# Fitting a nanobody to a Listeria ArsD protein

How can one binder cover oily side chains while satisfying the charged and polar groups beside them? That is the problem posed by this largely helical site on an arsenic metallochaperone ArsD family protein from Listeria.

Target sequence: MIEITYFCLMNEQNENVEVMKSFMNTDFQEEYLKFYGKKVDMKLFAMEDSIEPFVENKKVYTELKLHGIKSLPILIVNNKLVAKEHFALVKILPEYLGNGLSIQSEE

Starting nanobody: QVQLVESGGGLVQPGGRLRLSCAASGFTGKIIDMQWYRQSPGTERELVAAILVPLDITDYGDSVKGRFTISRDNAKTTVYLEMNSLKPEDTATYYCSALDRFGTYWGRGTQVTVSS

Structure prediction before any mutation:
């Protein structure tokens, strides 16, 4: 099982948000399980929607205490902070989901 | 219409104090972050202080740590910058900014001049 959680401000990194939304689709998660034999859980938390997930994740909360919103976005994969501030999901997600997987922003 | 209005700037002697205010109005959503910046002619705009509103987490530029304090009122619509032990190097136009779901907004700025 692969758990991927993206912590963000809704109005930053719109391309990353679009990528996350495309992979949060239940059809994708069902097809991924069918083709790769693994469960994937994709979540997006925007601070504008709720602060609670940012406080509950100790790694995220520690970053916020150090650098405020400059820490965002933050990518957590299997409870490890793997990227922050400046990254592209299209470049990172293949490492965790499979190198042959084509990942593009939705239009 | 969203507005940020700074006030409290002026002329002060070295070692003096000033309190800047930034009144926010017209926001339809939650303000997530509010910051003070400053800029002198010929320089880049520099972060002075920031407050992450939902958690009251503050941050400061190195040159003002220990001398300046950012705070906000209970309604989370006005932010303050308490400036103590002012130096000639603090002379600048001070700008307030705020972030919400729709973007970043800027005030017009208020002048602070520290001079004998």
């Amino acid at each position: 099982m692969i758990e991927i959680t993206y912590f963000c401000l809704m109005n930053e990194q719109n391309e990353n948000v679009e990528v996350m939304k495309s992979f949060m689709n239940t059809d994708f998660q069902e097809e991924y399980l069918k083709f790769y034999g693994k469960k994937v859980d994709m979540k997006l938390f925007a601070m504008e929607d709720s602060i609670e997930p940012f406080v509950e994740n100790k790694k995220v909360y520690t970053e916020l205490k150090l650098h405020g919103i400059k820490s965002l976005p933050i990518l957590i994969v299997n409870n490890k902070l793997v990227a922050k501030e400046h990254f592209a999901l299209v470049k990172i997600l293949p490492e965790y989901l499979g190198n042959g997987l084509s990942i593009q922003s939705e239009e | 219409q969203v507005q940020l209005v700074e006030s409290g700037g002026g002329l002060v002697q070295p070692g003096g104090r000033l309190r800047l205010s930034c009144a926010a109005s017209g926001f339809t959503g939650k303000i997530i972050d509010m910051q003070w910046y400053r800029q002198s002619p010929g320089t880049e705009r520099e972060l002075v202080a920031a407050i992450l509103v939902p958690l009251d987490i503050t941050d400061y530029g190195d040159s003002v740590k220990g001398r300046f304090t950012i705070s906000r009122d209970n309604a989370k619509t006005t932010v303050y910058l308490e400036m103590n032990s002012l130096k000639p190097e603090d002379t600048a136009t001070y700008y307030c900014s705020a972030l919400d779901r729709f973007g970043t907004y800027w005030g017009r700025g208020t002048q602070v001049t520290v001079s004998s």

Every structure and binding outcome here is computed, with nothing measured. Numbering is sequential along each chain, not by an antibody scheme. Residues belong to the binder unless marked as the target's. Each mutant is made from, and compared with, the template: the best design so far.

## 1. D33R+L99R

Problem: What do arginines in CDR1 and CDR3 do?

Solution: Predicted binding is greatly reduced. Asp33 lay against target Ile69, while Leu99 grazed target Leu9, Asn11 and Ile69. No reliable pose remains, perhaps because two long cations suit this partly oily patch poorly.

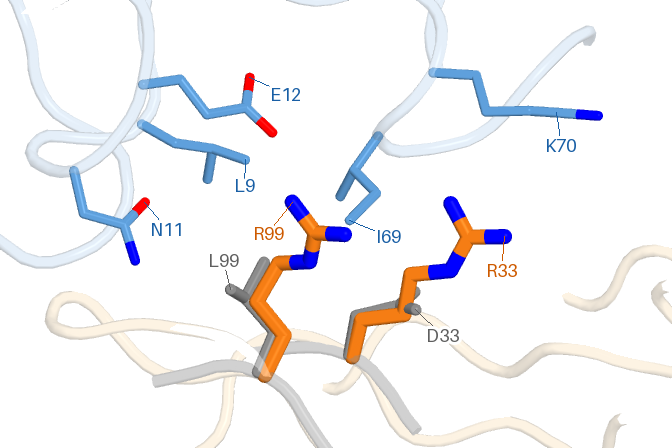
D33R+L99R overlaid on the template's pose near target Leu9, Glu12 and Ile69, with old side chains gray, new ones orange and target residues blue. Here and below, any dashes link polar atoms that lie close in one sampled model; the text counts only contacts that most of the models share.

## 2. D33Y+L99Y

Problem: What about tyrosines at the same positions?

Solution: Predicted binding is improved, and this mutant becomes the template. Tyr33 keeps the contact with target Ile69 and hydrogen-bonds to target Glu12. Tyr99 rests against target Leu9, Asn11, Glu12 and Glu48, hydrogen-bonding to Glu48 and the Asn11 backbone. The binder's Arg101 adds a backbone hydrogen bond to target Asn11. A ring tipped with a hydroxyl plausibly serves both oily and polar neighbors.

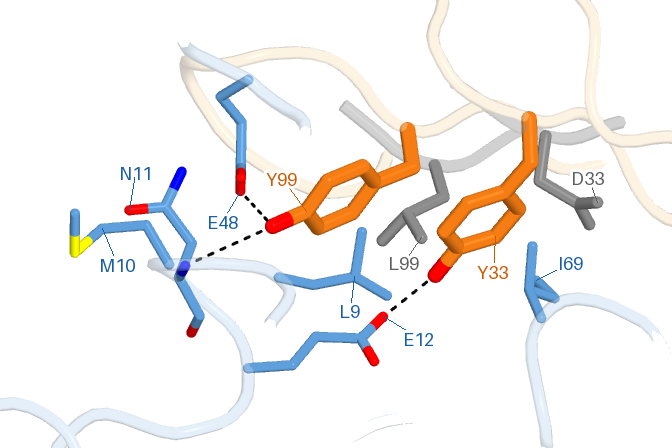
D33Y+L99Y near target Asn11, Glu12, Glu48 and Ile69.

## 3. I32M+Y33K

Problem: How do methionine and lysine fare in CDR1?

Solution: The pair is predicted to diminish binding. Met32 meets target Met47 and Glu48 as isoleucine did. Lys33 still touches target Ile69 and trades the hydrogen bond to target Glu12 for a salt bridge, while Leu55 loses target Val55. Charge pairing may not compensate for the ring.

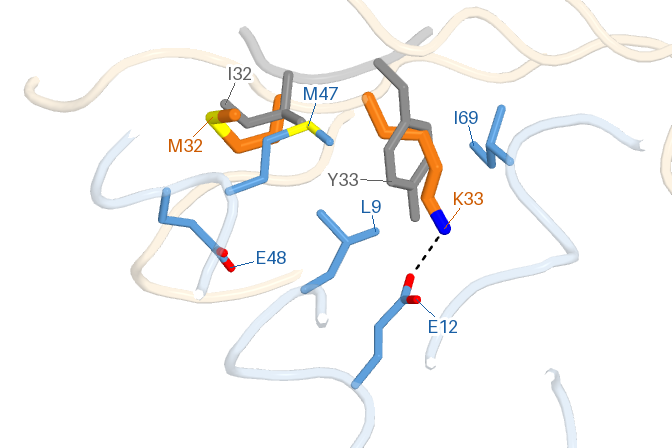
I32M+Y33K near target Glu12, Met47, Glu48 and Ile69.

## 4. I32L+Y33S

Problem: And leucine with serine?

Solution: These are expected to reduce affinity. Leu32 preserves isoleucine's contacts, but Ser33, probably too short, misses target Glu12 and only brushes target Ile69. Pro54 also leaves target Ile51, although Asp59 packs against target Lys70.

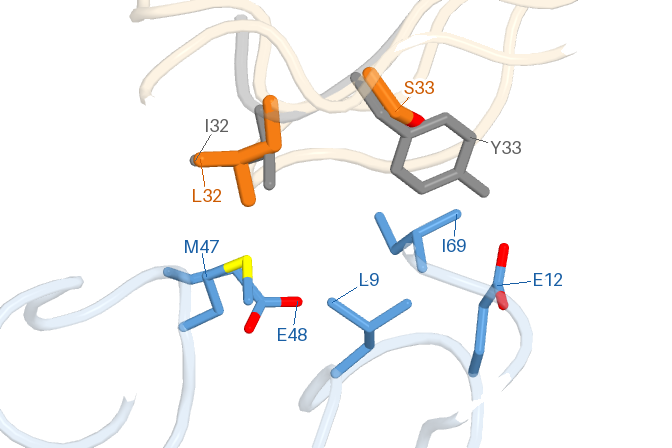
I32L+Y33S near target Glu12, Met47 and Ile69.

## 5. L55N+Y99F

Problem: What if CDR2 gains an amide and CDR3 loses a hydroxyl?

Solution: Predicted binding is sharply reduced, with no dependable pose. Leu55 covered target Ile51, Val55 and Tyr61, an oily setting for asparagine. Phenylalanine cannot make Tyr99's side-chain hydrogen bonds. Either change could be responsible.

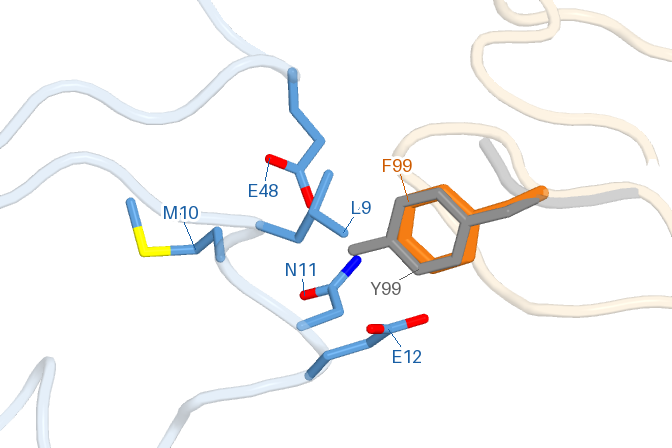
Y99F overlaid on the template's pose near target Asn11 and Glu48.

## 6. Q35W+I57F

Problem: What do aromatic rings in CDR1 and CDR2 bring?

Solution: They are predicted to diminish binding. Gln35 skimmed target Ile69, whereas Trp35 makes no lasting contact. Phe57 adds target Tyr61 to isoleucine's partners, Leu64 and Lys65. However, Tyr33 and Tyr99 lose their contacts with target Glu12, and Leu52 leaves target Ile69, suggesting that bulk shifts the fit.

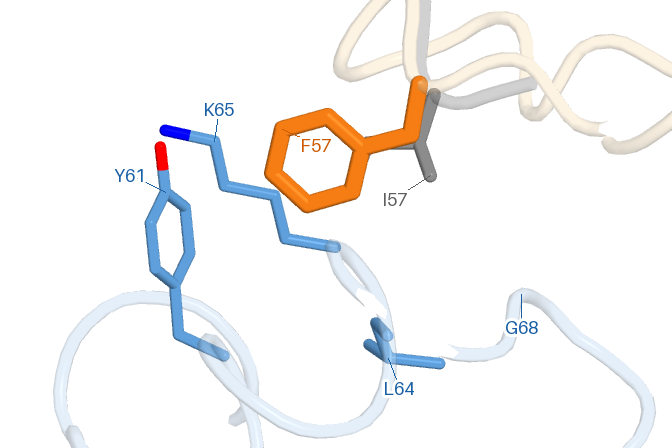
I57F near target Tyr61, Leu64 and Lys65.

## 7. L52Y+G103E

Problem: How does a CDR2 tyrosine combine with a CDR3 glutamate?

Solution: Expected affinity drops steeply, and the pose becomes uncertain. Leu52 sat against target Met47 and Ile69, where a ring may crowd. Gly103 only grazed target Asn11, and glutamate there brings negative charge toward an already acidic region.

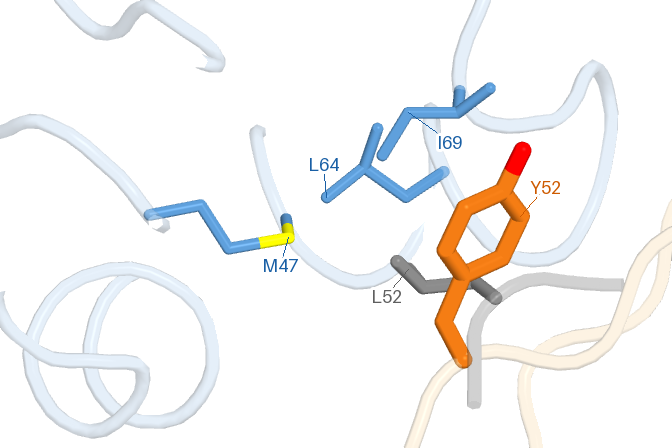
L52Y near target Met47, Leu64 and Ile69.

## 8. L55G+Y99W

Problem: What if one side chain vanishes while another grows?

Solution: Predicted binding is greatly reduced, and no convincing pose emerges. Glycine removes Leu55's nonpolar cover, while tryptophan changes the shape and hydrogen-bonding geometry that Tyr99 offered target Asn11 and Glu48.

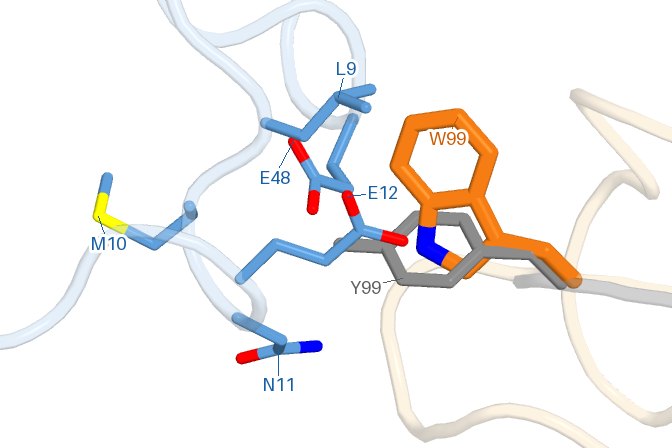
Y99W overlaid on the template's pose near target Asn11 and Glu48.

## 9. L52F+Y99F

Problem: How do phenylalanines fare in CDR2 and CDR3?

Solution: They are expected to reduce affinity severely, leaving no trustworthy pose. Phe52 may be too bulky beside target Met47 and Ile69, and Phe99 again lacks the hydroxyl. Their effects cannot be separated.

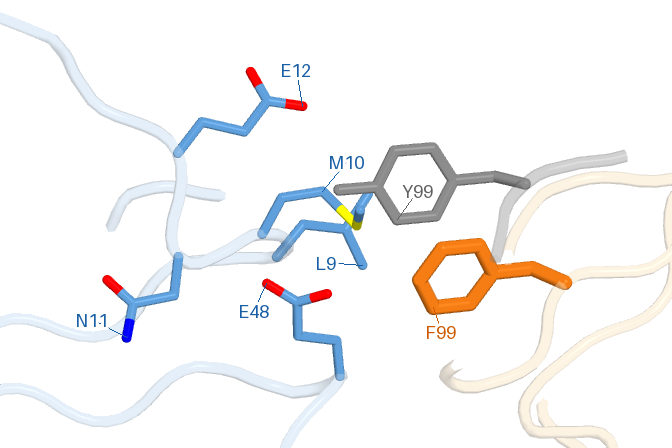
Y99F near target Leu9, Asn11 and Glu48.

## 10. L52N+R101Y

Problem: What about asparagine in CDR2 with tyrosine in CDR3?

Solution: Predicted binding falls sharply, with the placement unresolved. Asn52 is polar where leucine met oily partners. Tyr101 removes a positive charge that lay against target Glu48, possibly a second cost.

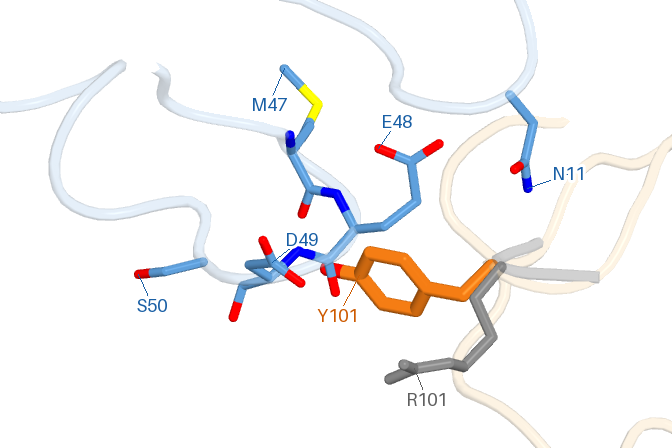
R101Y overlaid on the template's pose near target Glu48 and Asp49.

## 11. L52I+D59Q

Problem: What follows from rebranching one CDR2 side chain and neutralizing another?

Solution: The pair is predicted to boost binding, and joins both tyrosines in the new template. Ile52 leaves target Met47, keeps Ile69 and gains Leu64 and Gly68. Gln59 gives up aspartate's salt bridge with target Lys70 to lie against target His67 and Gly68. Ile57 gains target Tyr61, while Leu55 loses target Val55. A closer fit around this stretch may outweigh the lost charge pair, though neither mutation is tested alone.

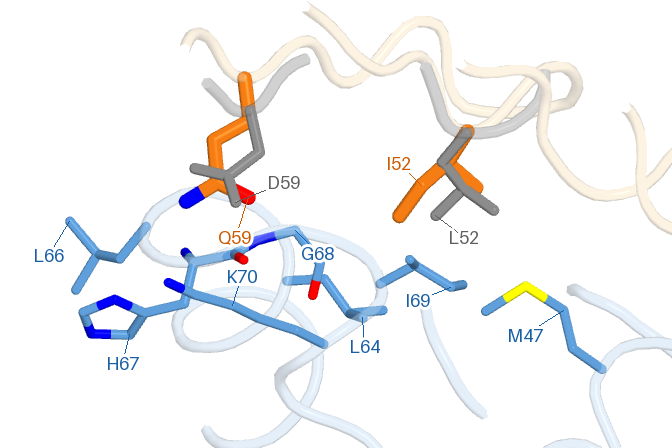
L52I+D59Q near target Leu64, His67, Gly68 and Ile69.

## 12. L55F+I57Q

Problem: How does CDR2 respond to a ring and an amide?

Solution: Predicted binding is greatly reduced. Phe55 adds target Val55 and Leu64 to leucine's partners, and Arg101 gains polar bonds to target Glu48 and Asp49. Gln57 hydrogen-bonds to the target's Lys65 backbone but abandons its Tyr61 and Leu64. That lost nonpolar packing may outweigh the gains.

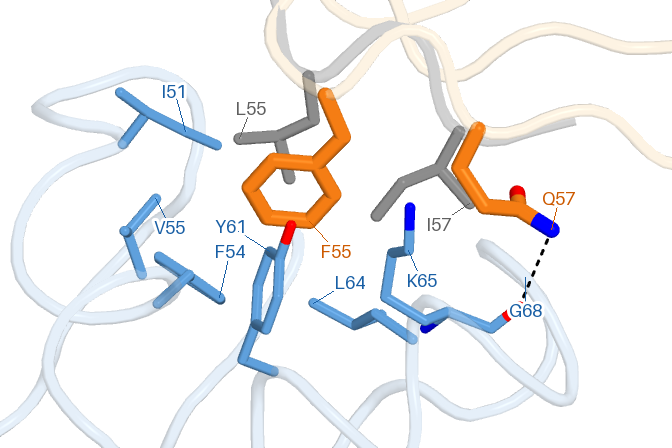
L55F+I57Q near target Val55, Tyr61, Leu64 and Lys65.

## 13. L55M+G103S

Problem: What about methionine in CDR2 and serine in CDR3?

Solution: Expected affinity is much lower. Met55 keeps target Tyr61 and exchanges target Ile51 for Met47, Phe54 and Leu64. Ser103 loses glycine's faint touch on target Asn11. These contacts do not readily explain so large a drop.

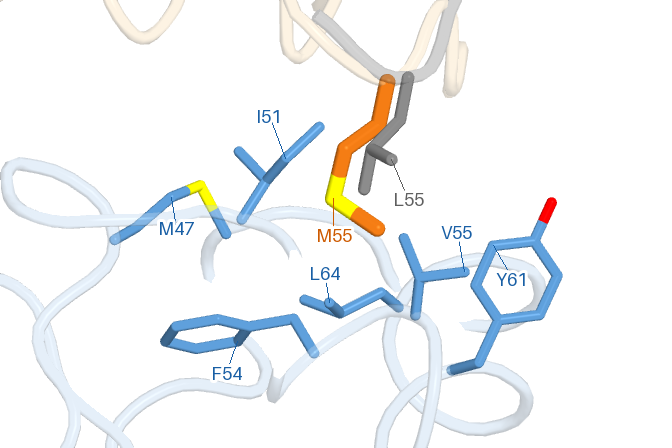
L55M near target Met47, Ile51, Phe54 and Tyr61.

## 14. L55S+Y99R

Problem: How do serine in CDR2 and arginine in CDR3 fare?

Solution: They are predicted to diminish binding severely, and no credible pose survives. Serine offers little to Leu55's partners, target Ile51 and Tyr61. Arginine complements the target's glutamates in charge but may not reproduce Tyr99's fit.

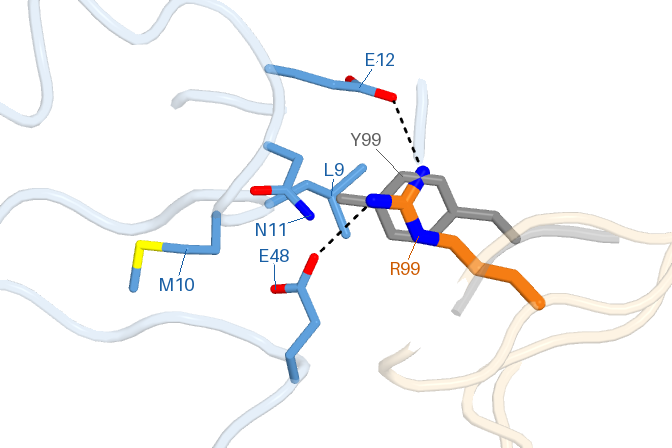
Y99R near target Asn11, Glu12 and Glu48.

## 15. Y99G+F102L

Problem: What happens when CDR3 sheds two rings?

Solution: Predicted binding is reduced. Gly99 loses tyrosine's packing and hydrogen bonds, the likely cost. Both it and Leu102 merely skim target Asn11, as Phe102 did. Tyr33 switches its hydrogen bond from target Glu12 to Asn11, and Asp100 takes over Arg101's backbone bond.

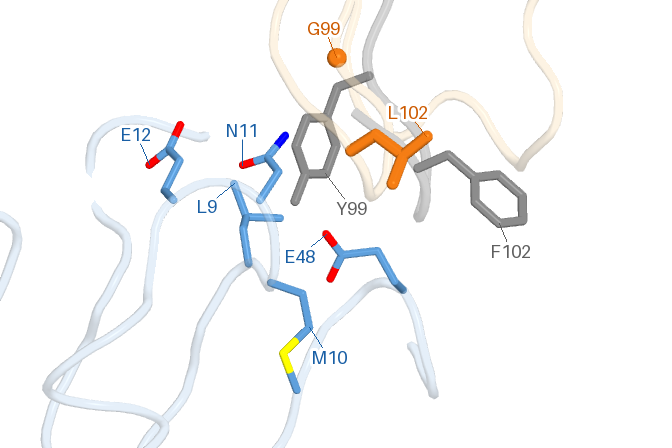
Y99G+F102L near target Leu9, Asn11 and Glu48.

## 16. Y33I+F102M

Problem: What do nonaromatic, oily residues bring to CDR1 and CDR3?

Solution: They are expected to reduce affinity. Ile33 touches target Leu9 and Ile69 but cannot hydrogen-bond to target Glu12, and Met102 stays peripheral. Gln59 and Arg101 gain polar bonds, yet Ile52 slips off target Leu64 and Gly68, and Gln59 off target His67.

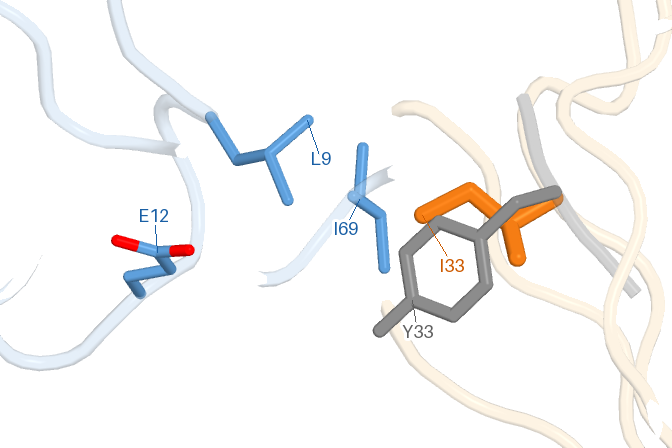
Y33I near target Leu9, Glu12 and Ile69.

## 17. Y33A+F102W

Problem: And alanine with tryptophan at those positions?

Solution: Predicted binding is greatly reduced. Ala33 hardly reaches target Ile69, and both it and Tyr99 lose target Glu12. Trp102 remains marginal, and Arg101's new salt bridge with target Asp49 apparently cannot compensate.

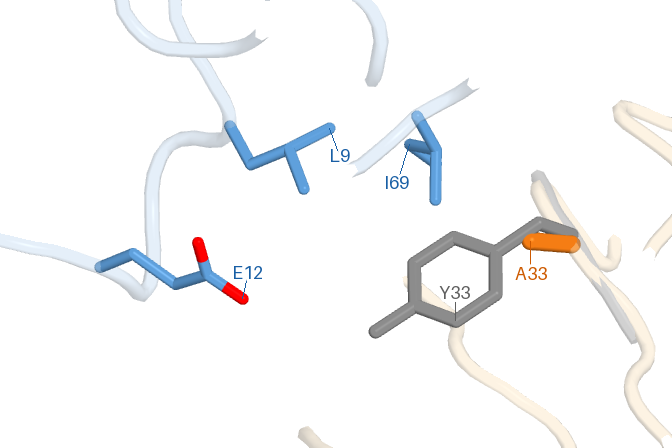
Y33A near target Leu9, Glu12 and Ile69.

## 18. R101W+T104A

Problem: How does CDR3 respond to tryptophan and alanine?

Solution: Expected affinity falls steeply, without a reliable pose. Thr104 only grazed target Glu12, so losing Arg101's charge beside target Glu48 is the likelier cause, though it is not isolated.

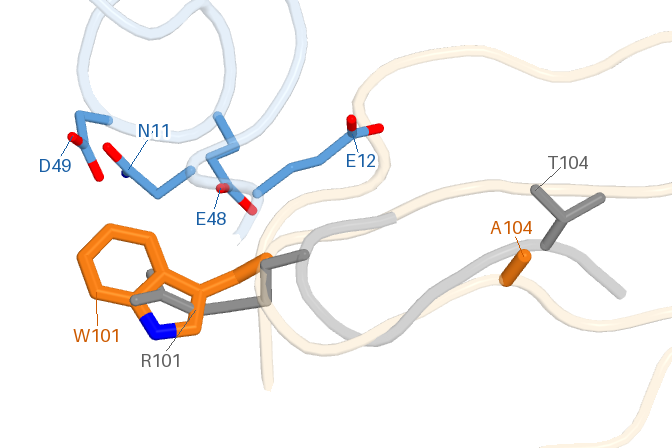
R101W+T104A near target Asn11, Glu12, Glu48 and Asp49.

## What this target wants

The best design is mutant 11, carrying D33Y+L52I+D59Q+L99Y. Its predicted binding is much improved over the start, with moderate confidence in the modelled interface.

Final sequence: QVQLVESGGGLVQPGGRLRLSCAASGFTGKIIYMQWYRQSPGTERELVAAIIVPLDITQYGDSVKGRFTISRDNAKTTVYLEMNSLKPEDTATYYCSAYDRFGTYWGRGTQVTVSS

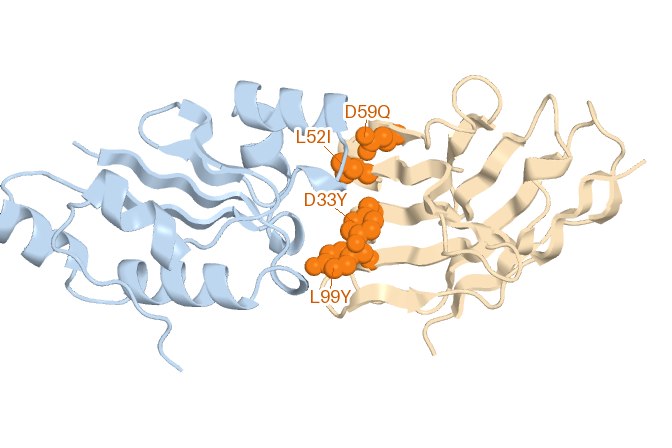
The final complex, with the target pale blue, the binder pale orange and mutated side chains as orange spheres.

The predictions favor tyrosines at binder positions 33 and 99, combining packing with hydrogen bonds to target Asn11, Glu12 and Glu48. Ile32 covers target Met47 and Glu48, and Arg101 supplies positive charge beside the latter. In CDR2, they favor aliphatic Ile52, Pro54, Leu55 and Ile57 against target Ile51, Tyr61, Leu64 and Ile69, with neutral Gln59 beside target His67 and Gly68.

They disfavor replacing either tyrosine, putting rings or polar groups at 52, 55 or 57, and exchanging Arg101 for an aromatic residue. Because mutations came in pairs, each preference is an inference, but an extra salt bridge or contact is no guarantee of better predicted binding.